Interviewer: A loop tryptophan marks this site on a bacterial DUF1905 domain-containing protein. The target sequence is: MQFTGPLWYWRGPAPWYFVTVPAEHSVDLRAAAALVTYGWGMIPVRVTIGATVYTTSLFPREDLYVVPVKAGVRAAERLHEGDNVTLTLELRR

The starting minibinder, 64 residues long, is: SREDEQELQLMAAIFGFERVKKGGGPPPEAVLALLRWLAENAVSADIRRVARQQAREMEAFLAQ

Co-folded model of the target and the binder:
Amino acid sequence: MQFTGPLWYWRGPAPWYFVTVPAEHSVDLRAAAALVTYGWGMIPVRVTIGATVYTTSLFPREDLYVVPVKAGVRAAERLHEGDNVTLTLELRR
Amino acid sequence: SREDEQELQLMAAIFGFERVKKGGGPPPEAVLALLRWLAENAVSADIRRVARQQAREMEAFLAQ
Repeated sequence: MQFTGPLWYWRGPAPWYFVTVPAEHSVDLRAAAALVTYGWGMIPVRVTIGATVYTTSLFPREDLYVVPVKAGVRAAERLHEGDNVTLTLELRR
Repeated sequence: SREDEQELQLMAAIFGFERVKKGGGPPPEAVLALLRWLAENAVSADIRRVARQQAREMEAFLAQ
């Protein structure tokens, strides 16, 4: 799946950055989560942003899923808070 | 890398705790156990510090 959304900073316990997956994908993601997460809700994915490909997991938050975007990826793709990011997700496993 | 894997484990535990606060999520004891393990054993000092803080908050939540 591919979509574009803003990179946002989470003022949670750790200084993390996310892109929220559009709600239109929630049903398919929740079904995939039920198959692979053992109750924790994470979904293993491969992410492509620009020229960078990396692996991470989607995490459930407020009835949606969020994509972590690590500092190394942000540096490589010159991403900053508020930037619109186009990304491609491929489910793993 | 080990640090990358442990950061994902920390994310899982923190988001797991958020869901526990709302009456859902994984078993609370499993979340707290993961936080305590990361607090003692994570390779990154930042991960250990955050995990310890979150474990303390979860202990307080569960005691009420």

How do they meet?

Designer: That tryptophan, the target's Trp40, touches the binder's first two helices and the loop between them. The first helix also lies across the target's Trp10, Trp16, Phe18 and Phe59. All structures and outcomes here come from computation, not from experiment.

Interviewer: What does M11I do in the binder's first helix?

Designer: Met11 rests against the target's Trp16, Phe59 and Pro68. With isoleucine, predicted binding is stronger, and this candidate becomes the best design so far. Ile11 trades Pro68 for the target's Trp10 and Phe18, although binder Asp4 and Glu7 lose polar contacts. A compact, branched side chain may fit these rings better.

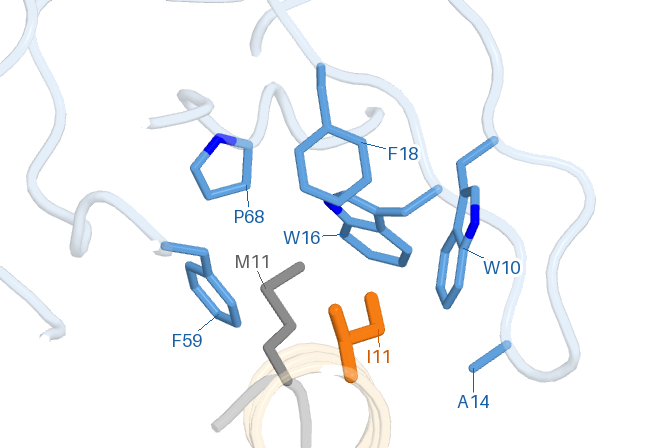
M11I is shown with the old side chain gray, the new one orange, and target residues including Trp10, Trp16, Phe18 and Phe59 blue. The close-ups each come from a single predicted structure, whose polar contacts are dashed; a bond that most other predictions lack is treated as absent in the text.

Interviewer: What about I11F together with F15Y?

Designer: Binder Ile11 and Phe15 both touch the target's Trp10, Phe18 and Phe59. Predicted binding is far weaker, so both stay as they were. No reliable bound arrangement emerges. The added bulk may crowd the aromatic patch, but neither replacement can be blamed alone.

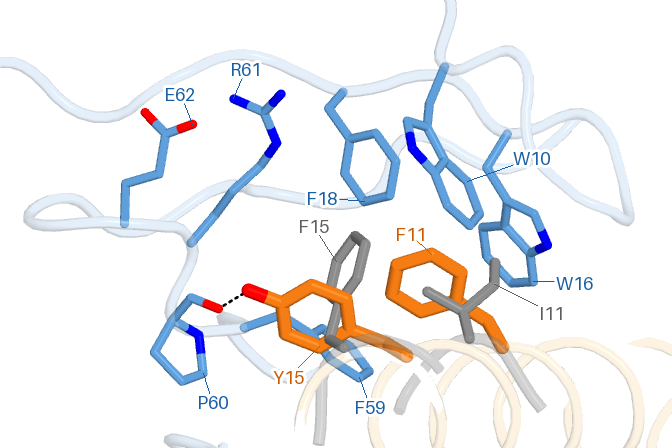
I11F and F15Y appear with target Trp10, Trp16, Phe18 and Phe59.

Interviewer: And F15I by itself?

Designer: Binder Phe15 meets those same rings and the target's Arg61. This candidate is predicted to bind much more weakly and is dropped. It cannot be placed on the target with confidence, which suggests that hydrophobicity alone cannot substitute for the flat ring.

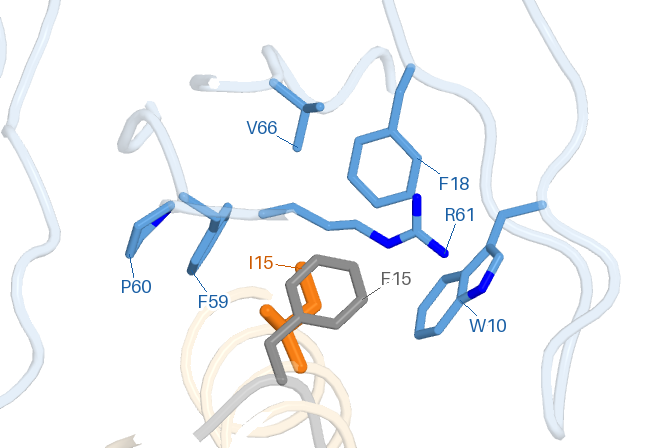
F15I is shown among target Trp10, Phe18, Phe59 and Arg61.

Interviewer: Next door, how does I14F fare?

Designer: Ile14 leans on the target's Trp10 and Pro13. Phenylalanine makes predicted binding far weaker, so isoleucine stays. The ring keeps both partners, but binder Phe15 loses the target's Phe18, so the bulk may disturb its neighbor.

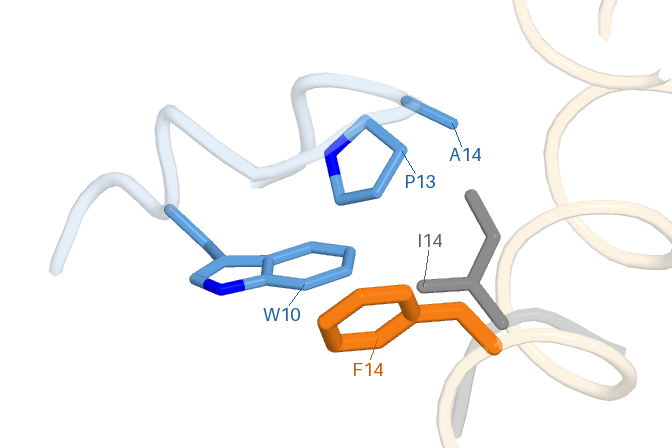
I14F appears beside target Trp10, Pro13 and Ala14.

Interviewer: What happens with R19K?

Designer: Arg19, late in the first helix, hydrogen-bonds to the target backbone at Gly39 and Trp40 and touches Pro60. Predicted binding is weaker with lysine, which is not kept. It bonds to the target's Pro60 backbone instead. Charge alone apparently cannot replace arginine's broad, hydrogen-donating tip.

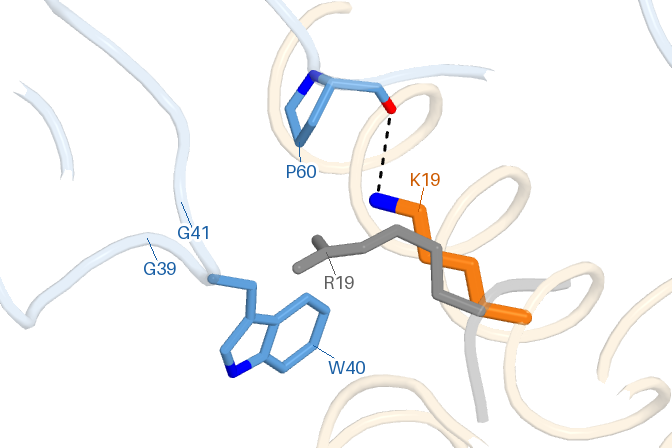
R19K is shown with target Gly39, Trp40 and Pro60.

Interviewer: And R19T?

Designer: Starting again from arginine and its backbone bonds, predicted binding becomes far weaker, and arginine remains. Binder Thr19 makes no lasting contact with the target, probably because it is too short.

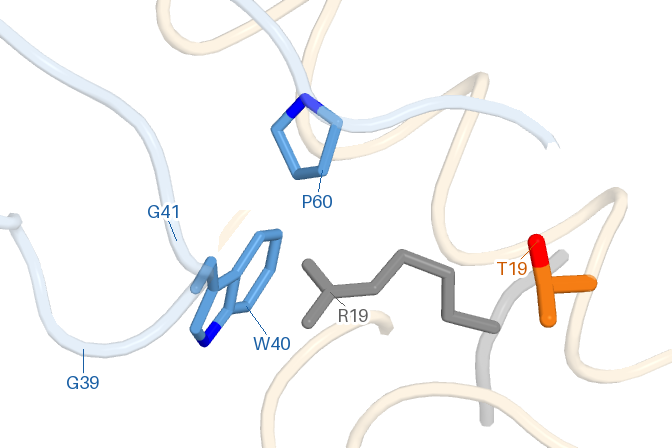
R19T appears with target Gly39, Trp40 and Pro60.

Interviewer: What of P26M in the binder's loop, with A30R in its second helix?

Designer: Pro26 lies against the target's Gly39 and Trp40, while Ala30 just grazes Trp40. The pair gives weaker predicted binding and is set aside. Methionine keeps only Trp40, and arginine merely brushes it and the target's Tyr38. Losing proline's rigidity may matter, though the effects cannot be separated.

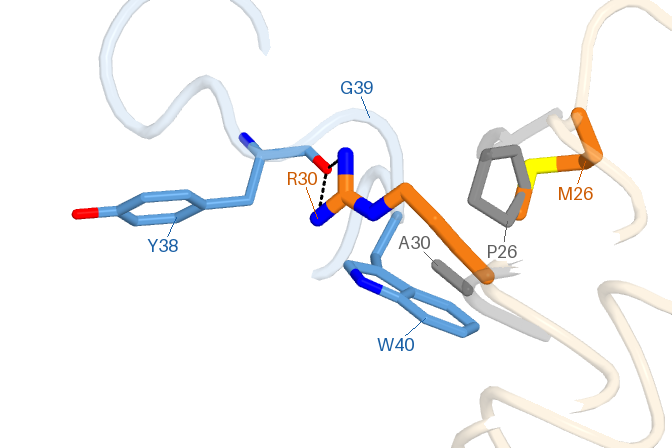
P26M and A30R are shown near target Tyr38, Gly39 and Trp40.

Interviewer: How does I14M compare with the best design so far?

Designer: It replaces the isoleucine touching the target's Trp10 and Pro13. Modelled binding is much weaker, so it is discarded. No dependable pose appears. Taken with the phenylalanine result, this suggests the position prefers a compact, branched shape.

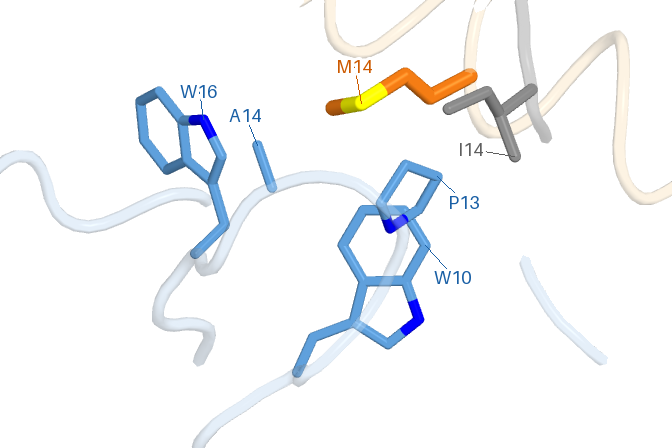
I14M appears beside target Trp10, Pro13 and Trp16.

Interviewer: Suppose L8M comes with P26K?

Designer: Binder Leu8 touches the target's Trp16, Phe59 and Pro68, and binder Pro26 the target's Gly39 and Trp40. Predicted binding is far weaker, and neither is kept. Methionine loses Pro68, while lysine bonds to the Gly39 backbone and binder Arg19 loses its bond there. The extra flexibility of either replacement could be costly.

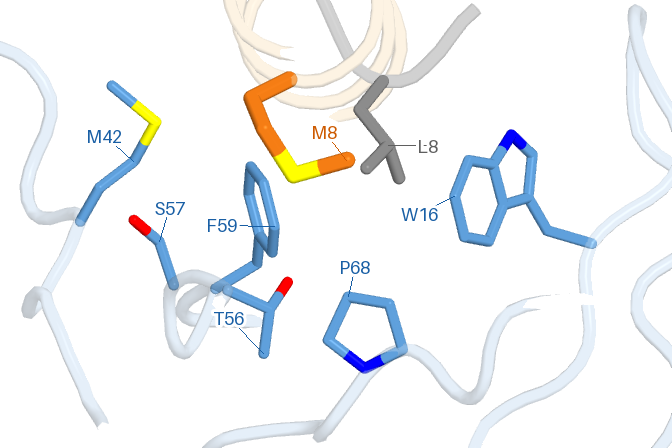
L8M is shown with target Trp16, Phe59 and Pro68.

Interviewer: What about A12D with V31I?

Designer: Ala12 touches the target's Met42 and Phe59, and Val31, in the binder's second helix, touches target Trp40. Together they yield stronger predicted binding, and both enter the best design so far. Asp12 lies against Trp40 and Met42 and hydrogen-bonds to the Trp40 backbone, while Ile31 stays on that tryptophan. Binder Asp4 regains a salt bridge to target Lys70, and binder Glu7 a hydrogen bond to target Trp16. The new bonds, fuller packing or both may help.

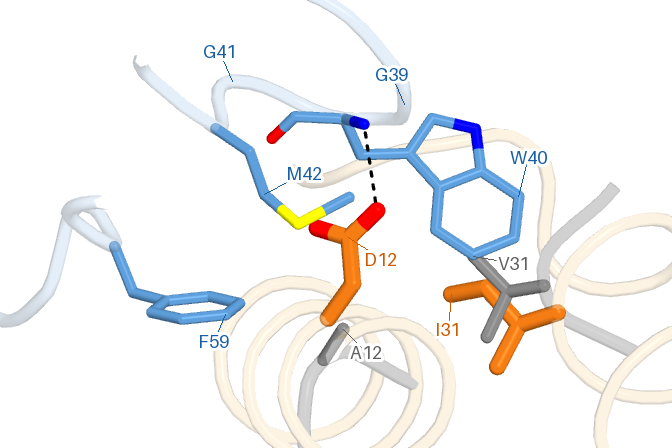
A12D and V31I appear with target Trp40, Met42 and Phe59.

Interviewer: What if I11M and D12A restore those starting residues?

Designer: Ile11 now touches the target's Trp16, Phe59 and Pro68, and Asp12 holds the target's Trp40 backbone. Predicted binding turns far weaker, so the reversal is dropped. Both positions keep their packing partners, but that backbone bond disappears, as do links from binder Glu18 and Arg19 to target Arg61 and Pro60. Binder Ile31 seems insufficient by itself.

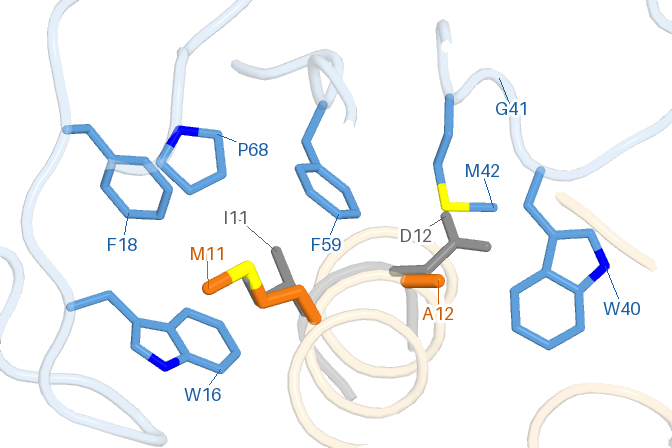
I11M and D12A are shown with target Trp16, Trp40, Met42 and Phe59.

Interviewer: And D12Y alone?

Designer: Asp12 sits against the target's Trp40 and Met42. With tyrosine, expected binding is much weaker, so aspartate stays. Tyrosine keeps the backbone bond and adds target Phe59, yet binder Asp4 and Glu7 lose their polar contacts. Its bulk may shift the helix.

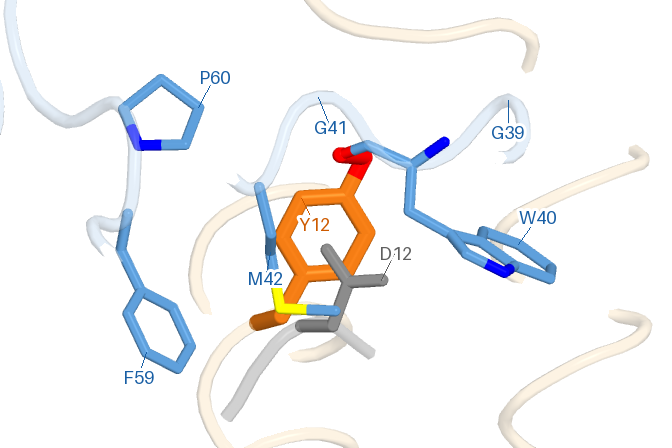
D12Y appears among target Trp40, Met42 and Phe59.

Interviewer: What does L8F change?

Designer: Leu8 now rests on the target's Thr56 and Phe59. Predicted binding is weaker, and leucine is retained. Phenylalanine has the same partners, so the contacts do not explain the difference.

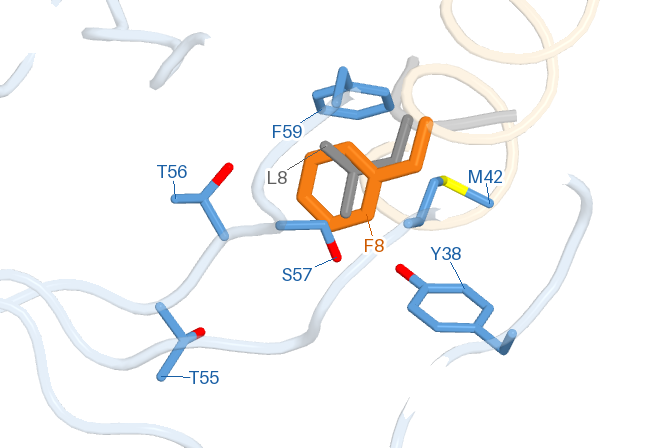
L8F is shown beside target Thr56 and Phe59.

Interviewer: How about L10I with E18H?

Designer: In the first helix, Leu10 touches target Trp16, and Glu18 forms a salt bridge with target Arg61. Computed binding is far weaker, so neither carries forward. Isoleucine keeps Trp16, but histidine finds no stable partner, and binder Arg19 loses its bond to target Pro60. The lost charge pair is a plausible cause, though not an isolated one.

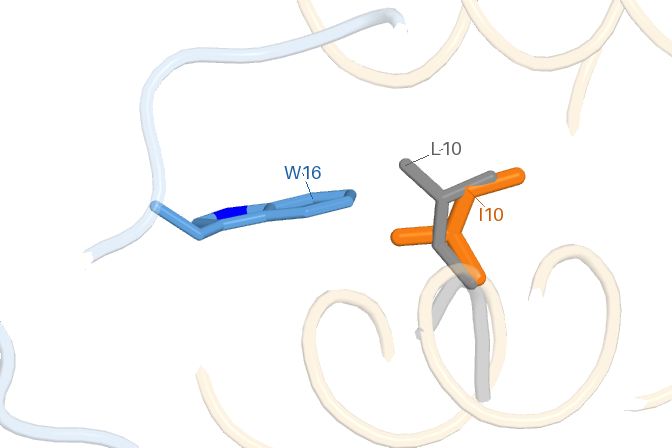
L10I appears next to target Trp16.

Interviewer: And L8Q?

Designer: This replaces the leucine on the target's Thr56 and Phe59. Much weaker predicted binding rules it out. Its placement is uncertain, but a polar amide probably suits the Phe59 ring less well than leucine does.

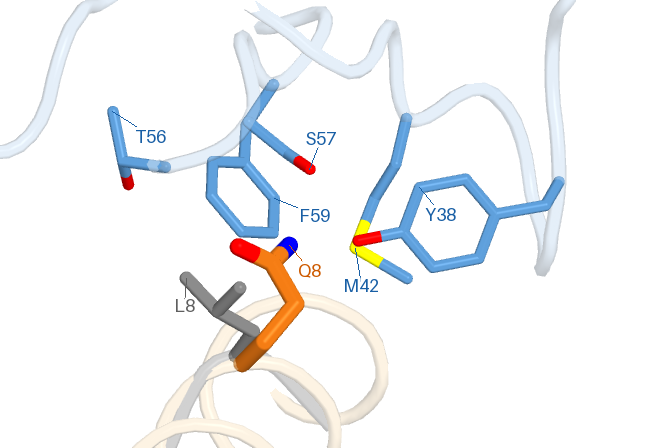
L8Q, laid onto the earlier design's pose, is shown with target Thr56 and Phe59.

Interviewer: What comes of I31L with V50I?

Designer: Ile31 touches target Trp40, and Val50, in the binder's third helix, touches target Pro13 and Ala14. Predicted binding is about the same, and the best design so far stands. Leucine keeps Trp40, while isoleucine keeps only Ala14. Both positions may tolerate similar aliphatic side chains.

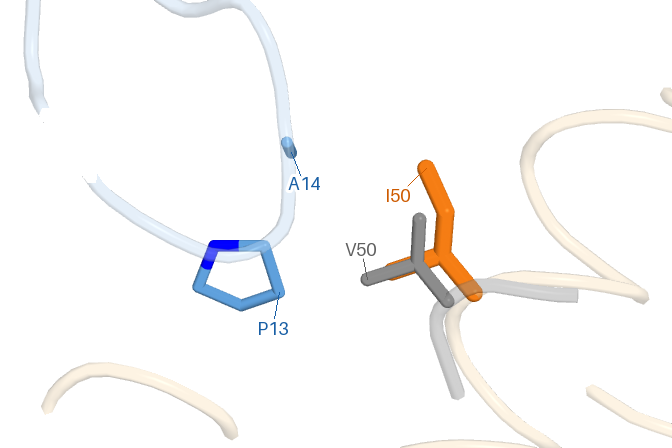
V50I appears beside target Pro13 and Ala14.

Interviewer: And L10F with K22H?

Designer: Leu10 lies on target Trp16, while Lys22 only skims target Glu62. The candidate is predicted to bind far more weakly and is not adopted. Phenylalanine moves to target Ala14, histidine holds no contact, and binder Glu7 and Ile14 lose Trp16. Binder Glu18 also loses its salt bridge. Either replacement might unsettle the first helix.

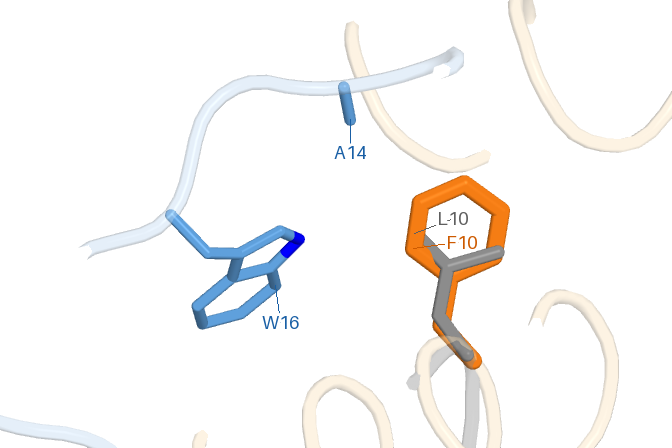
L10F is shown with target Ala14 and Trp16.

Interviewer: What does A30D do?

Designer: Ala30 scarcely reaches the target's Trp40. Predicted binding is stronger with aspartate, and it is kept. It too only grazes Trp40, so its direct contacts leave the gain unexplained.

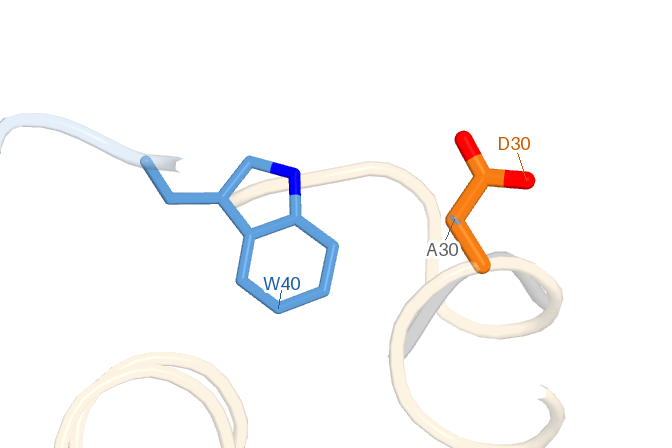
A30D appears near target Trp40.

Interviewer: Which design comes out best overall?

Designer: The one carrying M11I, A12D, A30D and V31I, with far stronger predicted binding than the start and a confidently modelled interface. Its sequence is: SREDEQELQLIDAIFGFERVKKGGGPPPEDILALLRWLAENAVSADIRRVARQQAREMEAFLAQ

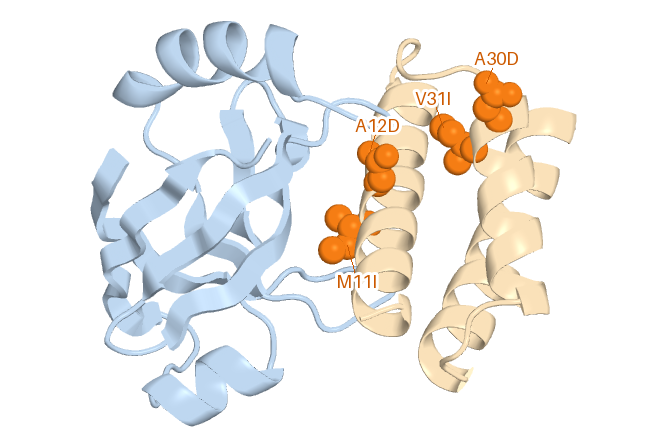
The whole final complex shows the target pale blue, the binder pale orange, and side chains differing from the start as orange spheres.

Interviewer: So what does this target want from a binder?

Designer: The predictions favor a closely fitted hydrophobic helix face against the target's Trp10, Trp16, Phe18 and Phe59: leucine at binder positions 8 and 10, isoleucine at 11 and 14, and phenylalanine at 15. Around target Trp40, they favor backbone hydrogen bonds from binder Asp12 and Arg19, packing from binder Pro26, Ile31 and Leu34, and aspartate at 30. Binder Asp4, Glu18 and Lys22 add salt bridges to target Lys70, Arg61 and Glu62, respectively.

They disfavor new aromatic rings at binder positions 8, 12 and 14, glutamine at 8, methionine at 14, losing the ring at 15, and shortening Arg19. On this aromatic surface, matching shape appears to matter more than adding bulk.